# Minibinder variants against a putative restriction endonuclease domain

The starting design was a 68-residue minibinder that laid one of its strands alongside a strand of the target, a putative restriction endonuclease domain-containing protein from the Bacteroidota/Chlorobiota group. All structures and binding outcomes here were predicted by a model, and none was measured experimentally.

Target sequence: MPTTTTAKEEHQKRWQEIVGDPLLSDLPYKTETNHRGQIVLSPHQFSHSQLQRAIQKKLDAVMAGGEVFPECPITTGKGVRQADVTWASESRVRKMEGAGDPPTVAPEICIEVMSGSNDWDEMKEKRELYREAGAEEVWIVTEDGDVHFFAEEELQASGIAKEFPSEL

Starting design: GIKEYTEDEFVAKYMKHPDAPYYVDVVKSDDPNSTYFKIVSKDSKLKPGQQVEIKVTPKGHTFLVEDQ

In the binder's second strand, Y22 and V24 made backbone hydrogen bonds with target L41 and I39, while D25 hydrogen-bonded to target Q38. Binder F37, V56 and P58 covered a patch formed by target L23, L24 and L27. Binder E7 and H61 hydrogen-bonded to target Y29, and the binder loop carrying H17 and D19 met the target's S115–S117 loop.

Each mutation was made in the binder, and each mutant was compared with the running best.

## 1. P21I

P21, in the loop just before the pairing strand, lightly brushed target V40 through P43 and S117. With isoleucine there, the mutant ranked far worse than the start. It could not be placed confidently on the target, perhaps because proline's rigid ring had been shaping the entry into the strand.

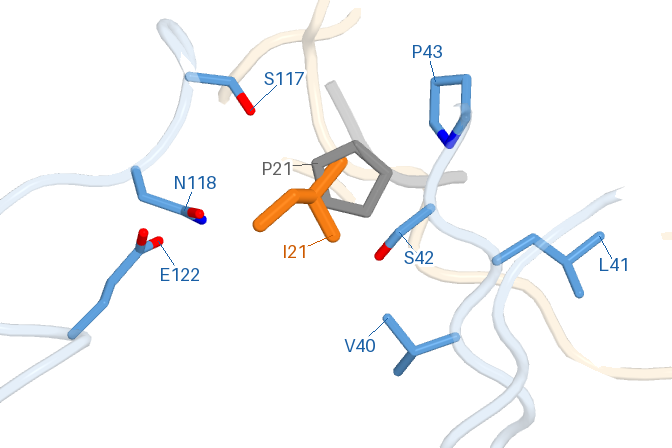
P21I near target V40, S42 and S117, with the old side chain in gray, the new one in orange and target residues in blue. Throughout, dashed lines are the polar contacts of just the one model drawn; the text goes by what most predictions agree on, which may be fewer bonds.

## 2. Y23V

Y23, in the pairing strand, rested against target V40. Valine ranked better and became part of the running best. It leaned on target Q38 instead, and binder D19 gained a hydrogen bond to the backbone of target S117. Valine's β-branched side chain favors extended backbones, which may have steadied the pairing.

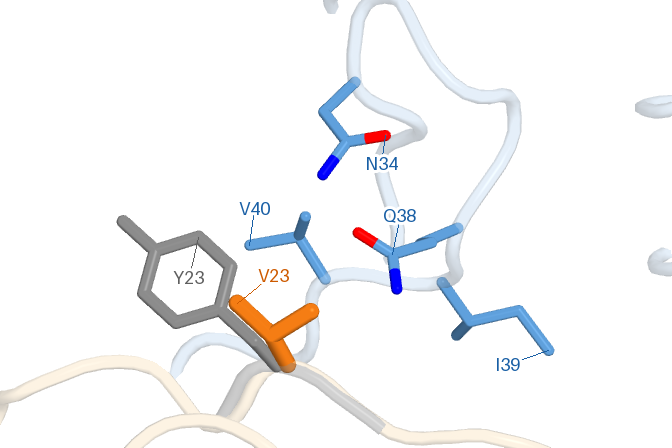
Y23V with target N34, Q38, I39 and V40.

## 3. Y22Q

The ring of Y22, in the same strand, lay against target Y29, L41 and P43. Changing it to glutamine ranked far worse. The backbone hydrogen bond with target L41 survived but the packing disappeared, suggesting that a flexible polar side chain could not replace a ring on this largely nonpolar surface.

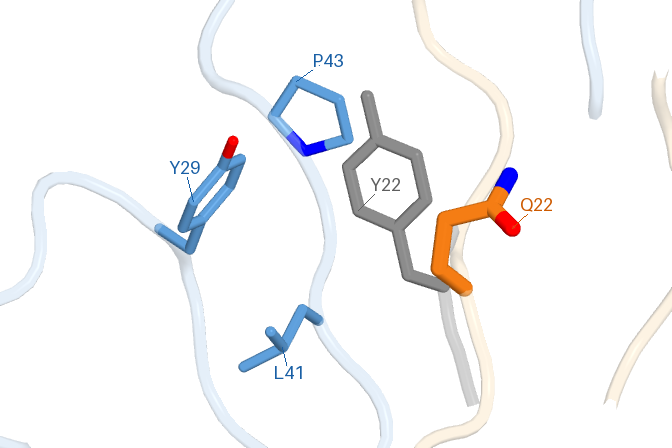
Y22Q with target Y29, L41 and P43.

## 4. S34I

Loop residue S34 only grazed target L23. The isoleucine mutant ranked better and was carried forward. Its contact remained just as faint, so the contacts did not explain the gain, although a nonpolar residue may suit the edge of the leucine patch.

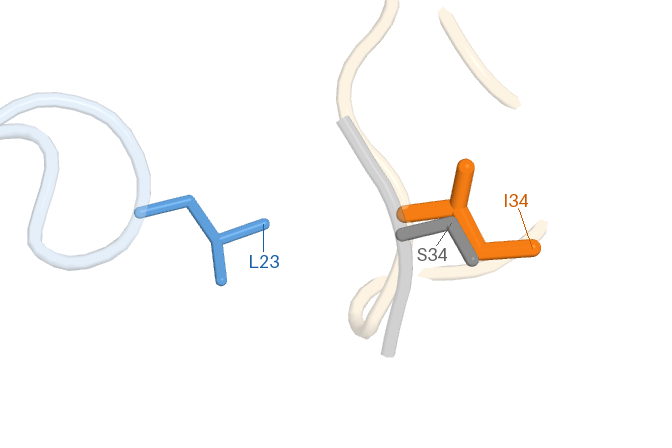
S34I beside target L23.

## 5. V26I

V26, further along the pairing strand, made marginal contact with target I39. Isoleucine ranked about the same, and valine stayed. The longer side chain did settle against target I39, but that extra packing apparently added little.

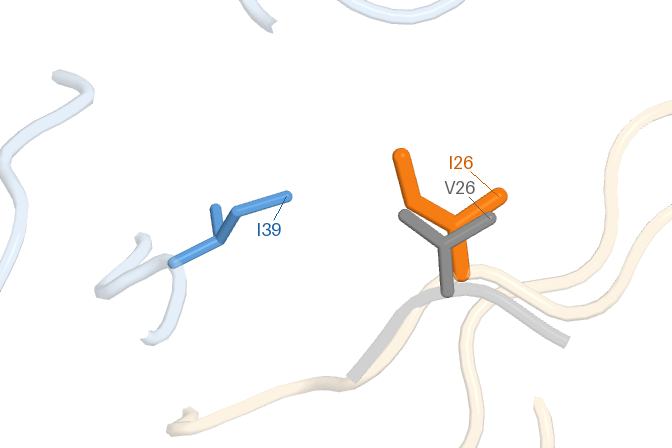
V26I beside target I39.

## 6. P21I

In the running best, now carrying Y23V and S34I, P21 sat against target V40 and S42. Isoleucine ranked worse in this setting. It only skimmed target V40, L41 and S42. Binder H17 lost its contact with target S117, and binder D19 and D25 lost hydrogen bonds to target S115 and Q38, which suggested a disturbance of both loop and strand.

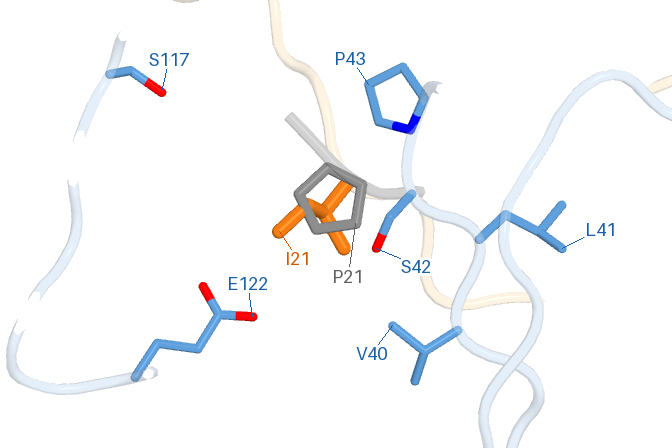
P21I with target V40, L41, S42 and S117.

## 7. H61L

H61, in the fifth strand, touched target L27, P28 and Y29 and hydrogen-bonded to that tyrosine. Leucine left the ranking essentially unchanged and was not kept. It still touched target P28 and Y29, without the hydrogen bond. Binder V56 lost target L27, while binder F37 gained target L27 and L41, possibly offsetting the losses.

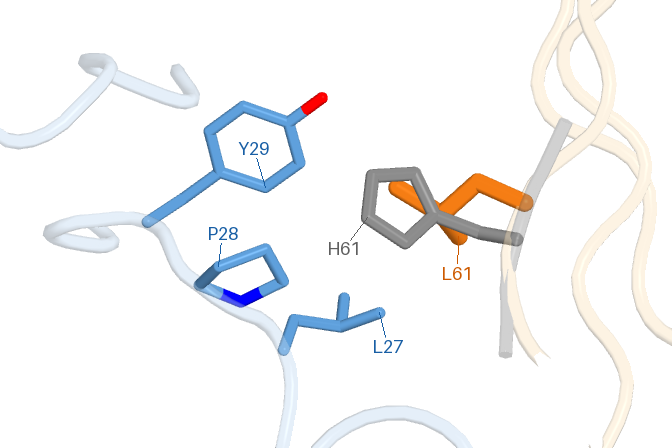
H61L with target L27, P28 and Y29.

## 8. V24M

V24 paired its backbone with target I39 and set its side chain against target I39 and L41. The methionine mutant ranked far worse. Those contacts all persisted, and binder V23 even added one with target V40, so the contacts left the drop unexplained. A short, branched side chain may fit here at less cost than a long, flexible one.

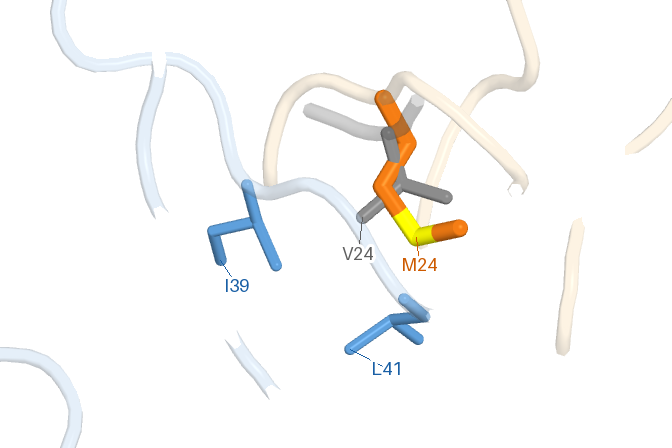
V24M with target I39 and L41.

## 9. D19S

Loop residue D19 touched target Q45 and hydrogen-bonded to target S115, G116 and S117, close to the like charge of target E143. Serine ranked about level, so aspartate remained. The serine kept hydrogen bonds to target S115 and S117 but not G116. Relief of the charge repulsion may have balanced that loss.

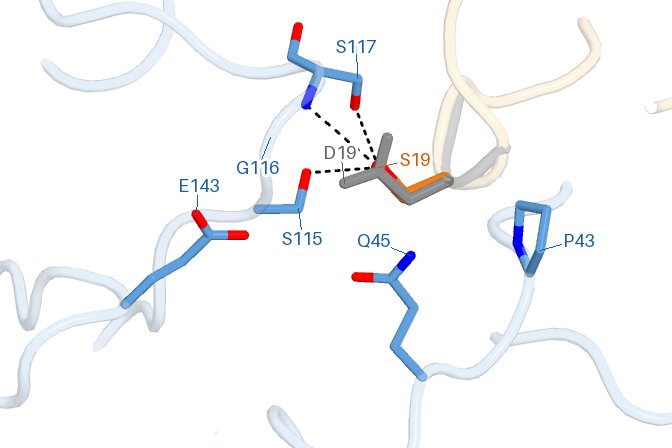
D19S with target Q45, S115, G116, S117 and E143.

## 10. E53F

E53, in the fourth strand, had no consistent contact with the target. Phenylalanine ranked better, making this mutant the running best. It had no lasting contact either, but binder D19 and F37 gained packing against target G116 and L27 respectively, while binder P58 eased off target L23. The benefit was probably indirect, perhaps through the binder's own sheet.

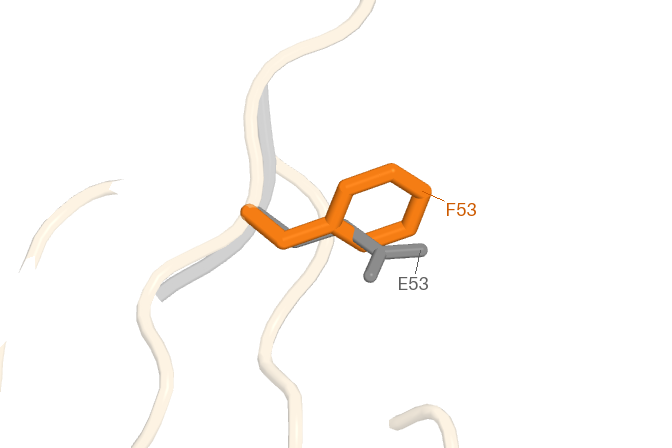
E53F, with no target residue near enough to be drawn.

## 11. V23P

V23 lay between the binder's backbone-paired residues and contacted target Q38. The design ranked worse with proline, which made only glancing contact with target I39 and V40. Proline lacks a backbone NH and fits poorly within strands, so it likely strained a segment that valine suited.

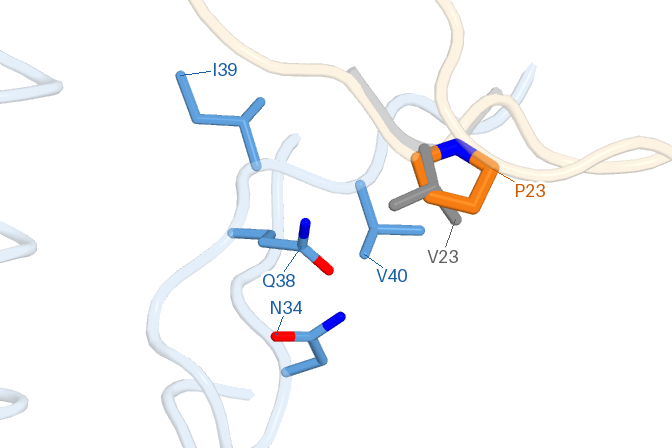
V23P with target Q38, I39 and V40.

## 12. P58G

P58, in a loop, by now had only slight contact with target L23. Glycine made no real difference to the ranking and was not adopted. Its contact was similarly slight, suggesting that this proline's ring contributed little.

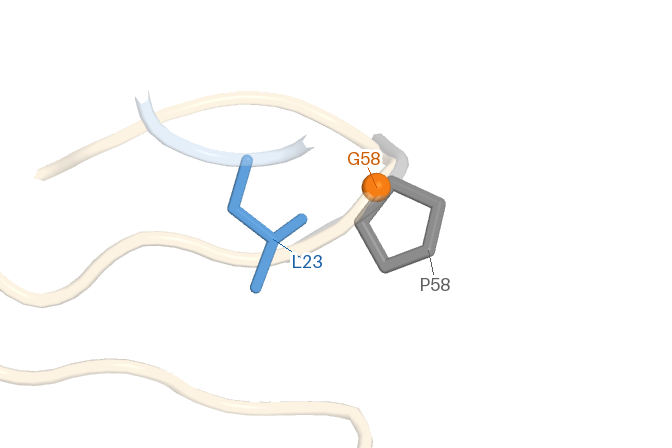
P58G beside target L23.

## 13. P21I

With E53F also in place, P21 still rested on target V40 and S42. Here isoleucine ranked far worse. It lay against target S117 instead. Binder D19 gained a hydrogen bond to target Q45 but lost those to target S115 and the S117 backbone, along with its packing against target G116. Again, proline seemed to be positioning the loop.

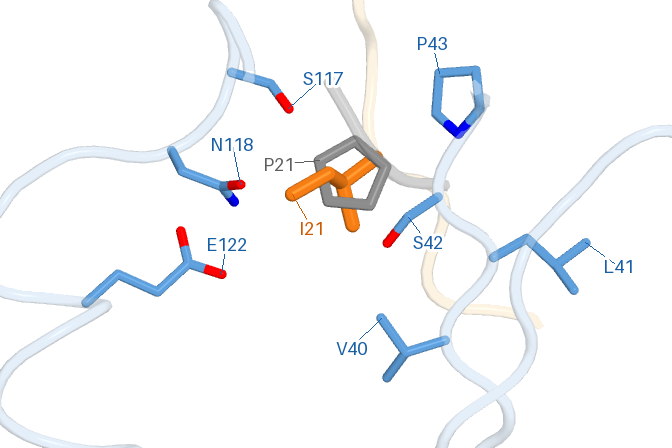
P21I with target V40, S42, S117 and N118.

## 14. F37L

From the third strand, F37 reached target L24 and L27. Leucine ranked better and joined the running best. It kept only the contact with target L24, while binder P58 returned to target L23. The smaller hydrophobic side chain may have let the binder sit more comfortably against these helical leucines.

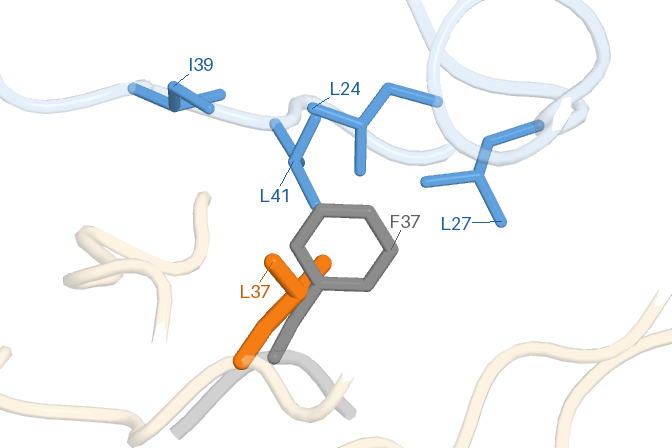
F37L with target L24, L27, I39 and L41.

## 15. Q51L

Q51, in the fourth strand, did not reliably touch the target. The leucine mutant ranked about the same and was set aside. Leucine made no consistent contact either, and binder D19 lost its packing against target S117. Hydrophobicity alone apparently offered nothing here.

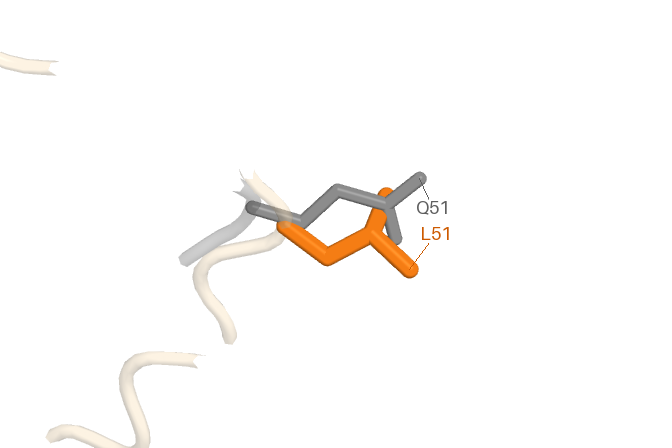
Q51L, with no target residue within drawing range.

## 16. P21F

In the running best, P21 contacted target S42. Phenylalanine ranked far worse. It took over the role of binder Y22, lying against target Y29, L41 and P43 and pairing with the L41 backbone. Binder Y22 moved to target V40, and binder V23 paired with target I39. The strand thus appeared to slip by one residue, which probably explains why binder D19 lost its contact with target Q45 and its hydrogen bonds to target S115 and G116.

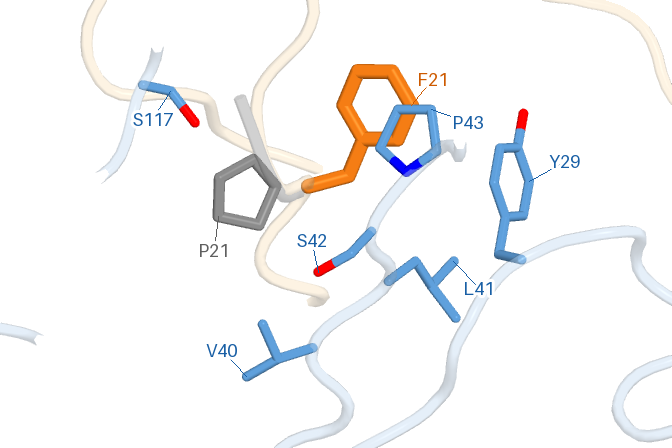
P21F with target Y29, L41, S42 and P43.

## 17. V56Y

V56, in the fourth strand, nestled against target L23 and L27. Tyrosine ranked worse. It touched target D26 and L27 and hydrogen-bonded to the D26 backbone, but left target L23, as did binder P58. Binder L37 shifted from target L24 to L27, binder V26 picked up target L24, and binder P21 lost target S42. The bulky ring likely displaced the binder on the leucine patch.

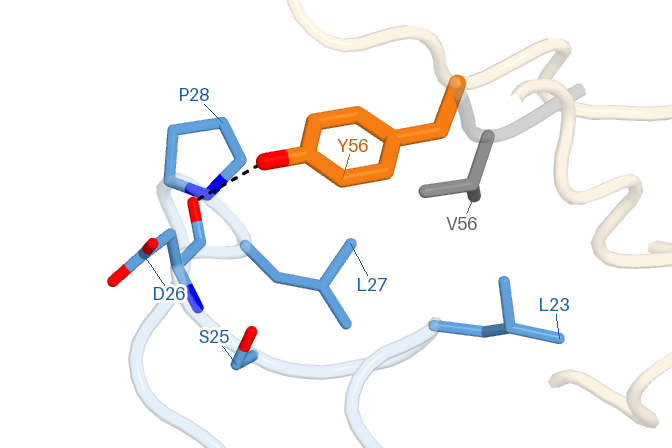
V56Y with target L23, D26 and L27.

## The final design

The best design overall was mutant 14, carrying Y23V, S34I, E53F and F37L. It ranked far better than the start, and its interface was predicted with confidence.

Final design: GIKEYTEDEFVAKYMKHPDAPYVVDVVKSDDPNITYLKIVSKDSKLKPGQQVFIKVTPKGHTFLVEDQ

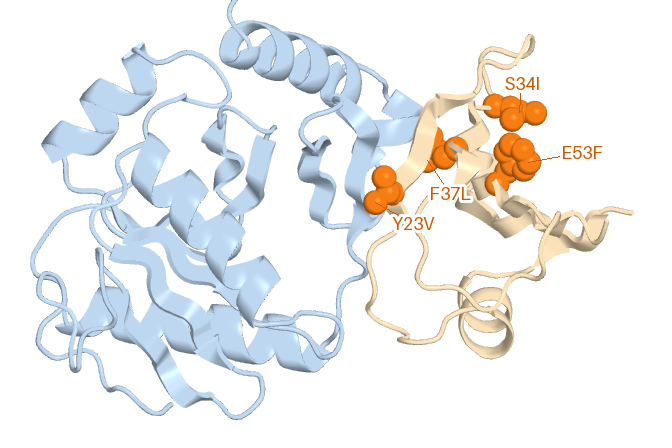
The final complex, with the target in pale blue, the binder in pale orange and side chains that differ from the start as orange spheres.

## What this target wants from a binder

The predictions favored a binder strand paired with target I39 and L41. On the binder, that meant proline at 21 leading into the strand, tyrosine at 22 against target Y29, L41 and P43, and compact valines at 23 and 24. For target L23, L24 and L27, they favored modest aliphatic side chains, with leucine at binder position 37 and valine at 56. Aspartate or serine at binder position 19 suited the target's S115–S117 loop. Binder I34 and F53 helped with little or no direct contact, while positions 26, 51, 58 and 61 tolerated the substitutions tried.

The predictions argued against replacing binder P21 with a large hydrophobic residue, removing the ring at 22, putting proline at 23, lengthening 24 or adding bulk at 56. New contacts did not make up for disturbing the strand's register or the loop before it.